# Reading a Nanobody Interface on a DUF222 Domain

Target, a DUF222 domain-containing protein from Micromonosporaceae (possibly one domain of it): MTYLRGEALMPANVLHQPRVAFDAARTLVDVCAADDIFAWYGDQLAAVLGPSYQRDLLATRTELTRSQRVDIRNIETGKWRVKLEDVLRTRADIAERLHHLTQSATTRLARE

Starting binder, a nanobody (VHH), numbered sequentially along the chain: EVQLVESGGGLVQAGGSLRLSCVASGIISNSTFLAWYRQPPGNERDWVATIWKGLTIYADSVKGRFTVSRDNAKNTLYLQMNSLEPEDTATYYCWDYSRKIWGQGTLVTVSS

Co-folded model of the target and the binder:
């Protein structure tokens, strides 16, 4: 259950892409505060979406740490939601992989 | 208790170069999330650059002129500053995100 490599493609419309993007964005921002899973999540994100997304993740973690805005988490979540919705629109084949990464990250976050 | 000690600041003419060092008394590694900040006289502390693993990101105002790097064997973070401008005048601090510690700072003064 903990391994997602080589998974079968889900049928069209099984995953609601805006929901996948939103859940991933929220979880990603939570991961930025979790030192013990940040490196793992970054590597997995790069494997699913490409290496530029790991650089963007680093930028988000930096922004979350340096900003004094009380709403910075919402701002960063919104930016990622839009980014992920856009990529899923052109690469729908990765929606399942992103969903599974989000579930794995959520599980790791709960263990602490 | 880990401490960070910056050095290499000084007075330099515009267009000049300086290299700052930040030596940690404890171990740093590729997973250590490190940054440079600067505080111009009478202003808030501003983010300059971040390094994590092989990834670096820079504030727009220094991109192309400054380079952050590290030598894990020496527990040292570097900031190479080229094409210095009077607006770069500030006390420069290193920051260890994981340990939540700041260095004491090193003053850089860029004369016109």
């Amino acid at each position: 259950m903990t391994y997602l490599r080589g998974e079968a493609l889900m049928p069209a419309n099984v995953l609601h892409q805006p929901r996948v993007a939103f859940d991933a964005a929220r979880t990603l921002v939570d991961v930025c505060a979790a030192d013990d899973i940040f490196a793992w999540y970054g590597d997995q994100l790069a494997a699913v979406l490409g290496p530029s997304y790991q650089r963007d993740l680093l930028a988000t973690r930096t922004e979350l740490t340096r900003s004094q805005r009380v709403d910075i988490r919402n701002i960063e979540t919104g930016k990622w939601r839009v980014k992920l919705e856009d990529v899923l629109r052109t690469r729908a084949d990765i929606a399942e992989r992103l969903h599974h990464l989000t579930q794995s990250a959520t599980t790791r976050l709960a263990r602490e | 208790e880990v401490q960070l000690v910056e050095s290499g600041g000084g007075l330099v003419q515009a267009g000049g170069s300086l290299r700052l060092s930040c030596v940690a008394s404890g171990i740093i590694s590729n997973s250590t999330f490190l940054a440079w900040y600067r505080q111009p006289p009478g202003n808030e502390r501003d983010w300059v650059a971040t390094i994590w693993k092989g990834l670096t990101i820079y504030a727009d105002s220094v991109k192309g002129r400054f380079t952050v790097s590290r030598d894990n064997a020496k527990n040292t973070l570097y900031l190479q500053m080229n094409s210095l401008e009077p607006e770069d005048t500030a006390t420069y601090y290193c920051w260890d995100y994981s340990r939540k510690i700041w260095g004491q700072g090193t003053l850089v003064t860029v004369s016109s």

The site on the target is mostly helical. It offers a hydrophobic patch (Phe38, Ala39, Leu58, Ala59), the polar residues Gln54, Thr62 and Thr65, and charges of both signs: Asp35 and Asp43, against Arg55, Arg61 and Arg66. The starting binder covers it mainly with CDR2, helped by Phe33 in CDR1, Tyr97 in CDR3 and the framework residues Tyr37 and Trp47.

All structures and binding outcomes here are computed; nothing has been measured. Each step changes the best design so far, called the reference.

## Step 1: positions 33 and 57

What happens when Phe33 to Ala, in CDR1, is combined with Ile57 to Asp, in CDR2?

Prediction: the variant is expected to be a much weaker binder, so the reference stays. In the reference, Phe33 packs against the target's Leu58 and Arg61, and Ile57 against its Leu58, Ala59 and Thr62. The model finds no reliable pose for the variant. A likely reason is that Ala is too small to replace Phe, while Asp sets a charge against a hydrophobic patch.

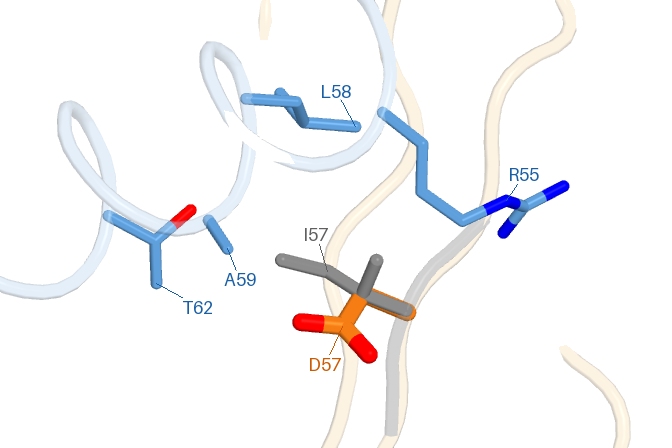
Ile57 to Asp, laid onto the earlier design's pose: old side chain gray, new one orange, target residues Arg55, Leu58, Ala59 and Thr62 blue. Throughout, dashed lines are the polar contacts of just the one model drawn; the text goes by what most predictions agree on, which may be fewer bonds.

## Step 2: positions 52 and 98

How does the reference respond to Trp52 to Tyr, in CDR2, with Ser98 to Asn, in CDR3?

Prediction: predicted affinity decreases, and the reference is kept. Trp52 spans the target's Phe38, Ala39, Gln54 and Leu58; Tyr52 keeps only Ala39 and Leu58. Residue 98 loses its slight touch on the target's Asp35, and the backbone hydrogen bond from the binder's Thr56 to Arg55 disappears. The smaller aromatic ring probably covers less of the patch.

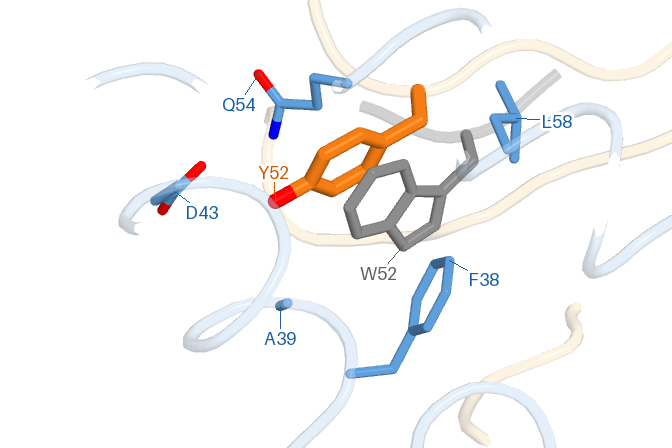
Trp52 to Tyr, with target residues Phe38, Ala39, Asp43, Gln54 and Leu58.

## Step 3: positions 33, 52 and 98

What do Phe33 to Gln, Trp52 to Leu and Ser98 to Asn do together?

Prediction: the variant is about as likely to bind as the reference, by the model, and does not replace it. Gln33 still packs on the target's Leu58 and Arg61 and adds a hydrogen bond to Arg61. Leu52 keeps Phe38 and Leu58 but gives up Ala39 and Gln54. Asn98 touches Asp35 as lightly as Ser98 did, while the binder's Lys100 gains a salt bridge to that aspartate. These gains and losses may roughly cancel.

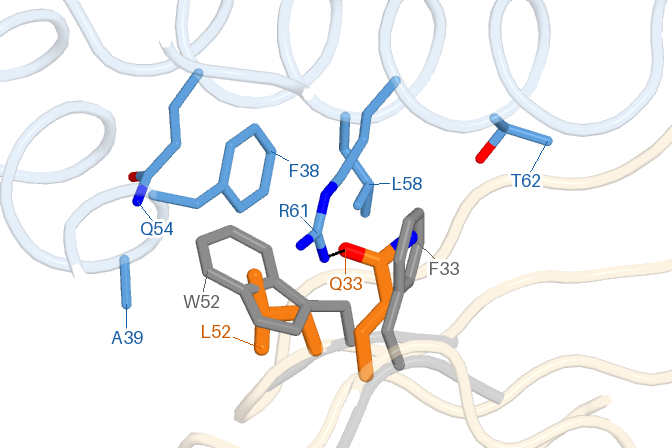
Phe33 to Gln and Trp52 to Leu, with target residues Phe38, Ala39, Gln54, Leu58, Arg61 and Thr62.

## Step 4: positions 55 and 98

Can CDR2 take Leu55 to His while CDR3 takes Ser98 to Asp?

Prediction: this pair is much less likely to bind, by the model; the reference is unchanged. Leu55 packs on the target's Gln54, and Ser98 lies at the edge of Asp35. The variant's pose is too uncertain to read its contacts. One plausible problem is Asp98, whose negative charge would sit near that of Asp35.

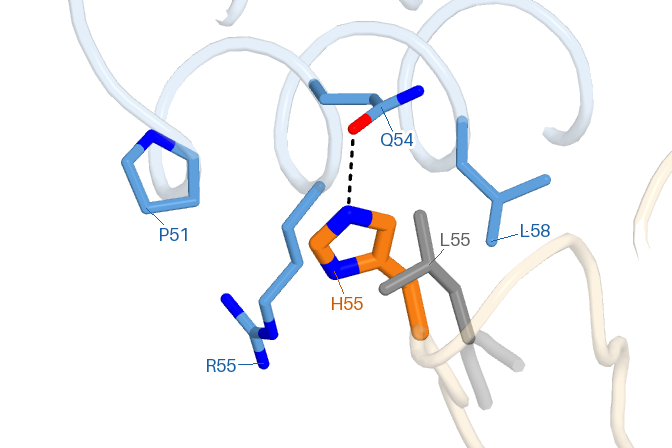
Leu55 to His, with target residues Pro51, Gln54, Arg55 and Leu58.

## Step 5: positions 53 and 57

Within CDR2, what follows from Lys53 to Glu plus Ile57 to Phe?

Prediction: predicted affinity decreases sharply, and neither substitution is adopted. Lys53 forms a salt bridge with the target's Asp43, while Ile57 packs on Leu58, Ala59 and Thr62. No dependable pose emerges for the variant. Glu53 would probably repel Asp43, though the larger Phe57 could also contribute.

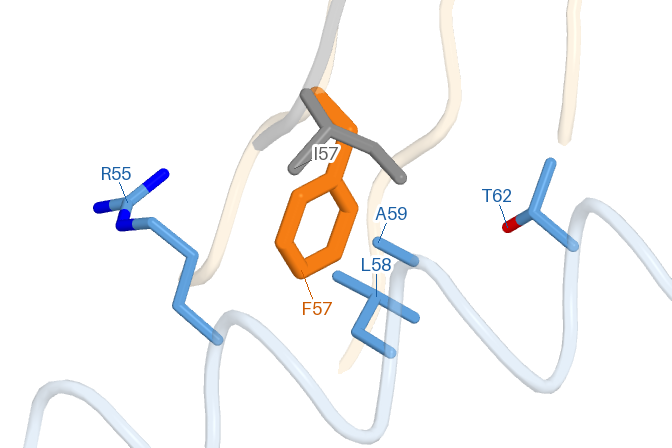
Ile57 to Phe, laid onto the earlier design's pose, with target residues Arg55, Leu58, Ala59 and Thr62.

## Step 6: positions 33 and 50

Phe33 to Gln returns, now with Thr50 to Met in CDR2. How does this pair fare?

Prediction: it is expected to be a far weaker binder, leaving the reference in place. Both original residues pack on the target's Leu58, and Phe33 also on Arg61; the variant's contacts cannot be trusted. Gln33 held level in other company at step 3, so the longer Met50 is a suspect, but the pair does not prove it.

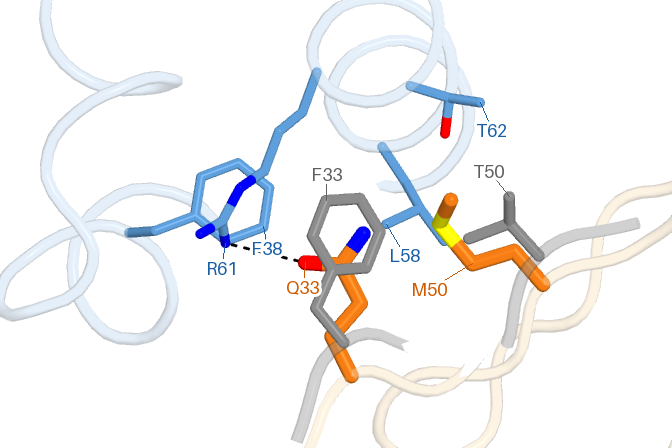
Phe33 to Gln and Thr50 to Met, with target residues Phe38, Leu58, Arg61 and Thr62.

## Step 7: positions 56, 95 and 97

What comes of Thr56 to Arg in CDR2, with Trp95 to Phe and Tyr97 to Arg in CDR3?

Prediction: the variant is less likely to bind, by the model, and the reference stands. Arg56 keeps the backbone hydrogen bond to the target's Arg55, and Phe95 grazes Thr65 just as Trp95 did. Tyr97 packed on Thr65; Arg97 instead hydrogen-bonds to it, packs on Arg61 and forms a salt bridge with Asp35. The whole pose shifts, however, and Arg97 probably pays for sitting near the like charge of Arg61.

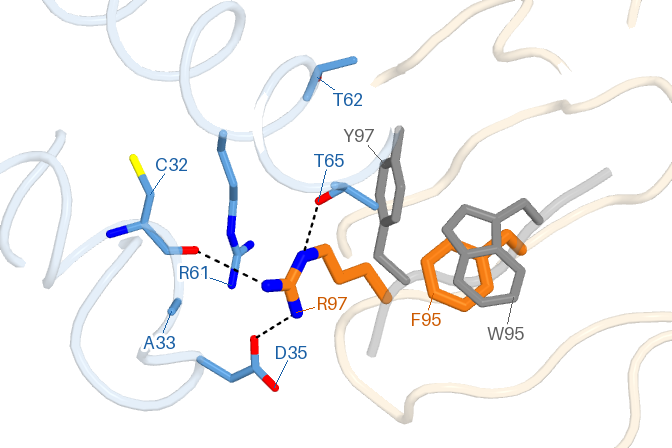
Tyr97 to Arg and Trp95 to Phe, with target residues Cys32, Ala33, Asp35, Arg61, Thr62 and Thr65.

## Step 8: positions 33 and 95

Does the interface tolerate Phe33 to Asp in CDR1 and Trp95 to Ala in CDR3?

Prediction: a much weaker binder is expected, so the reference carries on. Phe33 packs on the target's Leu58 and Arg61; Trp95 only skims Thr65. The variant has no trustworthy pose. Asp33 could in principle attract Arg61, but it probably cannot replace the hydrophobic cover over Leu58.

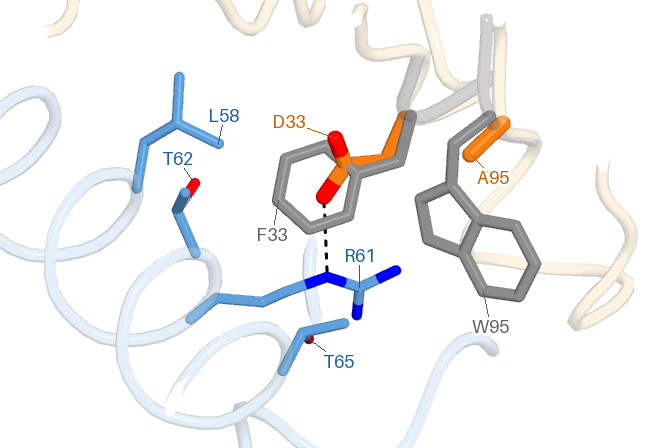
Phe33 to Asp and Trp95 to Ala, with target residues Leu58, Arg61, Thr62 and Thr65.

## Step 9: positions 53 and 97

How do Lys53 to His, in CDR2, and Tyr97 to Phe, in CDR3, perform as a pair?

Prediction: predicted affinity decreases, and the reference remains. Lys53 loses its salt bridge with the target's Asp43, as His53 makes no lasting contact. Phe97 keeps Thr65 and adds Thr62. Elsewhere, the binder's Ile57 trades Thr62 for Arg55, and Thr56 loses its backbone hydrogen bond to Arg55. The missing positive charge opposite Asp43 is a reasonable explanation, since His is often neutral.

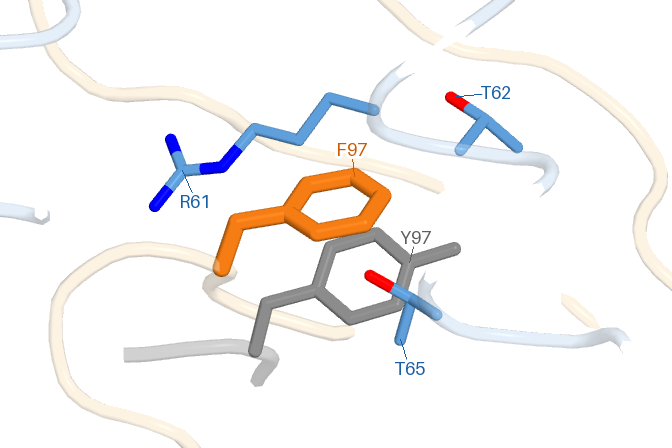
Tyr97 to Phe, with target residues Arg61, Thr62 and Thr65.

## Step 10: positions 57 and 95

What if Ile57 becomes Leu in CDR2 and Trp95 becomes Arg in CDR3?

Prediction: the variant is expected to be a stronger binder and becomes the new reference, carrying Leu57 and Arg95. Leu57 keeps the target's Leu58 and Ala59 and exchanges Thr62 for Arg55. Arg95 gives up Trp95's faint touch on Thr65. Leu probably suits position 57 because it matches Ile in size and hydrophobicity, but the pair's gain cannot be assigned to either substitution.

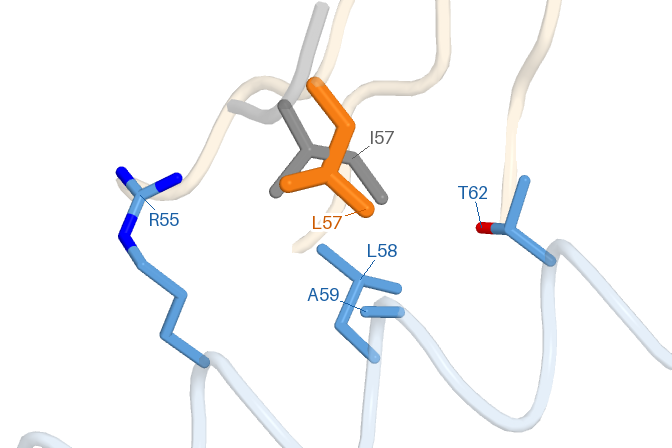
Ile57 to Leu, with target residues Arg55, Leu58, Ala59 and Thr62.

## Step 11: positions 50 and 100

Starting from that new reference, what do Thr50 to Glu, in CDR2, and Lys100 to Asn, in CDR3, bring?

Prediction: the pair is much less likely to bind, by the model, and is not carried forward. Thr50 packs on the target's Leu58 and hydrogen-bonds to Thr62, whereas Lys100 has no stable contact to lose. The variant's pose is unreliable. A bulkier, charged Glu50 is probably a poor neighbor for Leu58.

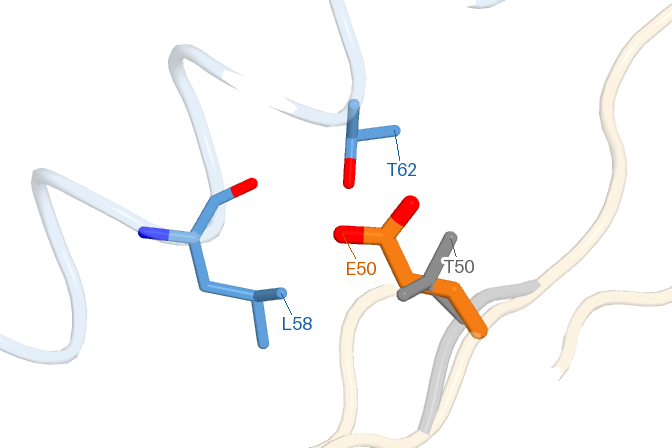
Thr50 to Glu, laid onto the earlier design's pose, with target residues Leu58 and Thr62.

## Step 12: positions 53 and 97

What is the effect of Lys53 to Arg in CDR2 together with Tyr97 to Glu in CDR3?

Prediction: predicted affinity increases, so Arg53 and Glu97 join the reference. Arg53 preserves the salt bridge with the target's Asp43. Glu97 swaps Tyr97's packing on Thr65 for light touches on Arg61 and Thr65. The binder's Phe33 gains Phe38, while Thr50 loses Leu58. Keeping a positive charge opposite Asp43 likely helps, though the two substitutions are not separated.

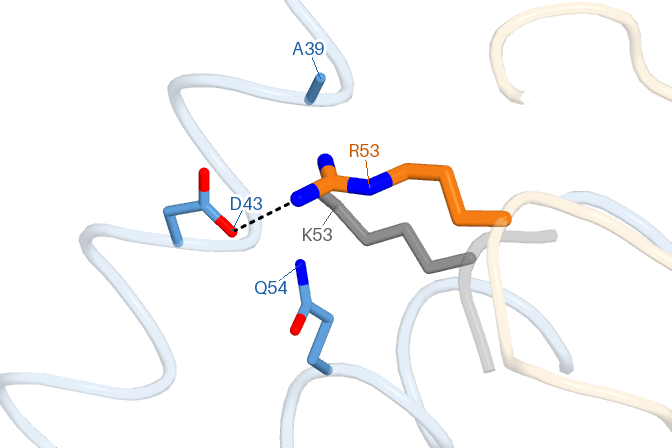
Lys53 to Arg, with target residues Ala39, Asp43 and Gln54.

## Step 13: positions 33, 53 and 98

How does the reference take Phe33 to Tyr, Arg53 to Lys and Ser98 to Glu?

Prediction: a far weaker binder is expected, and all three are dropped. Yet Tyr33 keeps the target's Leu58 and Arg61 and gains hydrogen bonds to Thr62, losing only Phe38. Lys53 retains the salt bridge with Asp43, and the binder's Thr50 regains Leu58. Glu98 now packs on Asp35, where like charges probably repel; the other contacts do not account for so large a drop.

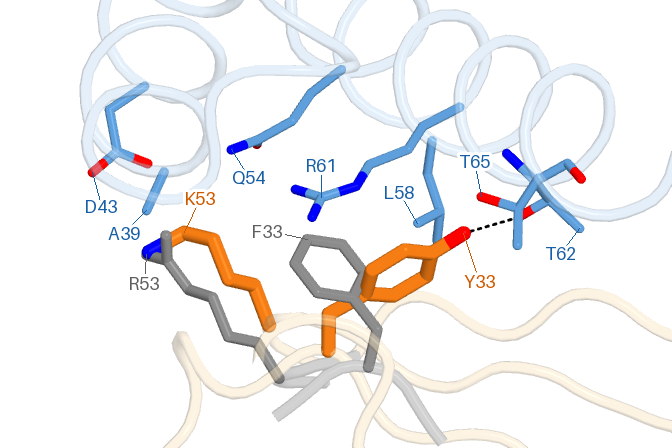
Phe33 to Tyr and Arg53 to Lys, with target residues Ala39, Asp43, Gln54, Leu58, Arg61, Thr62 and Thr65.

## Step 14: positions 34, 55 and 97

What do Leu34 to Asn in CDR1, Leu55 to Ile in CDR2 and Glu97 to Tyr in CDR3 add up to?

Prediction: the variant is less likely to bind, by the model, and the reference holds. Residue 34 has no steady target contact before or after. Ile55 keeps the target's Gln54 and Leu58 and adds Arg55; Tyr97 packs on and hydrogen-bonds to Thr65. The binder's Thr50 regains Leu58, but Phe33 loses Phe38. These contacts do not explain the decline.

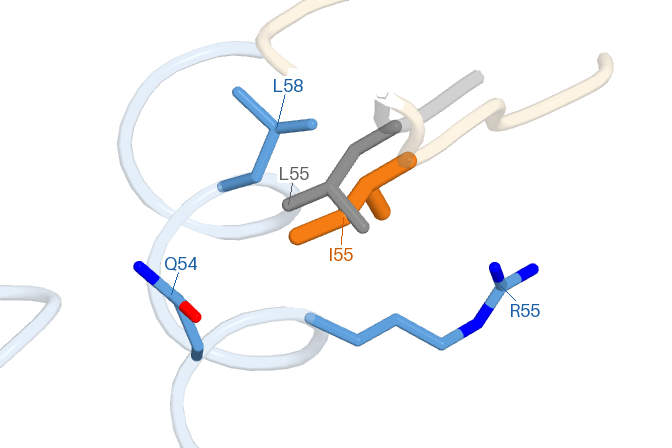
Leu55 to Ile, with target residues Gln54, Arg55 and Leu58.

## Step 15: positions 53, 55 and 95

Can Arg53 to Tyr and Leu55 to Tyr, both in CDR2, work alongside Arg95 to Ser in CDR3?

Prediction: predicted affinity decreases greatly, and the reference is retained. Arg53 holds the salt bridge with the target's Asp43, Leu55 packs on Gln54 and Leu58, and Arg95 has no settled contact. The variant yields no pose worth interpreting. Tyr53 carries no positive charge for Asp43, which probably contributes.

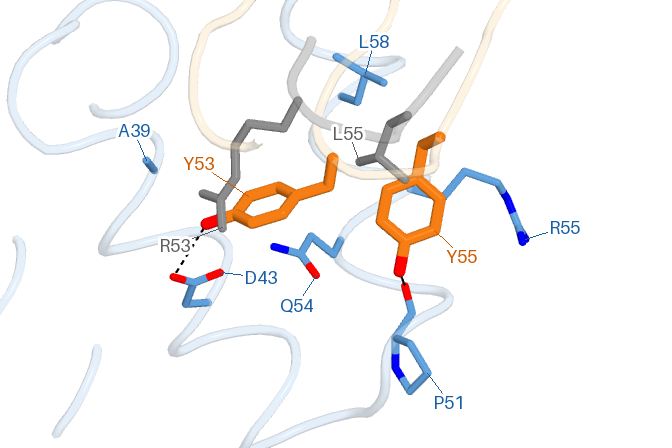
Leu55 to Tyr and Arg53 to Tyr, with target residues Ala39, Asp43, Pro51, Gln54, Arg55 and Leu58.

## Step 16: positions 33, 95 and 98

What results from Phe33 to Leu in CDR1, with Arg95 to Trp and Ser98 to Asn in CDR3?

Prediction: this is expected to be a stronger binder, and all three substitutions enter the reference. Leu33 keeps the target's Leu58 and Arg61 but releases Phe38. Trp95, the starting residue, again brushes Thr65, and Asn98 lightly touches Asp35 and Arg61. The binder's Thr50 regains Leu58, and Glu97 now packs on Arg61 and forms a salt bridge with it. That pairing of opposite charges may help, but no single substitution can claim the gain.

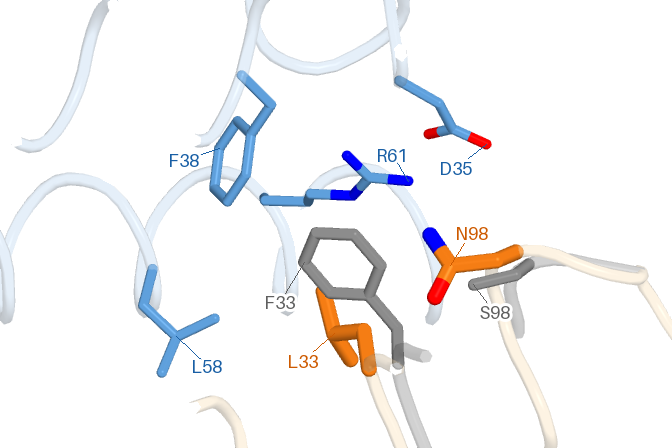
Phe33 to Leu and Ser98 to Asn, with target residues Asp35, Phe38, Leu58 and Arg61.

## The best design

The design from step 16 is the overall best, and is expected to be a much stronger binder than the start. It differs by Phe33 to Leu, Lys53 to Arg, Ile57 to Leu, Tyr97 to Glu and Ser98 to Asn.

Final binder: EVQLVESGGGLVQAGGSLRLSCVASGIISNSTLLAWYRQPPGNERDWVATIWRGLTLYADSVKGRFTVSRDNAKNTLYLQMNSLEPEDTATYYCWDENRKIWGQGTLVTVSS

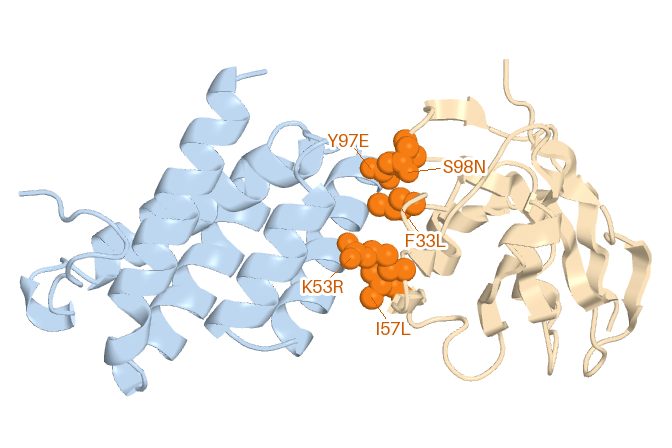
The whole final complex, target pale blue and binder pale orange, with side chains that differ from the start as orange spheres.

## What this target wants from a binder

The predictions favor a CDR2 that does most of the work. Position 57 wants a mid-sized hydrophobic side chain: Leu appears in the best design, while Asp and Phe each came with a steep loss. Position 55 also seems to prefer Leu, as His, Ile and Tyr all arrived in weaker variants. Position 52 favors broad Trp over Tyr, although Leu held level in one combination. Thr at 50 looks worth keeping, since both Met and Glu accompanied large drops.

Position 53 calls for a positive charge facing the target's Asp43. Arg serves in the best design and Lys makes the same salt bridge, whereas Glu, His and Tyr all fall in weaker variants.

In CDR1, position 33 favors a hydrophobic residue over the target's Leu58 and Arg61. Leu is in the best design; Ala and Asp fared badly, Gln gave mixed results, and Tyr failed in a combination that leaves its own part unclear. In CDR3, Glu97 suits the positive Arg61, while Arg97 came with a weaker prediction. At 98, near Asp35, negative residues are best avoided; Asn is acceptable in the best design. Position 95 gives no clear rule, since both Arg and Trp appeared in improved designs.

Most substitutions were tested together, so these are leanings rather than isolated effects. The model's advice is to keep CDR2 hydrophobic where it meets Leu58, match charges at Asp43 and Arg61, and avoid negative charge near Asp35.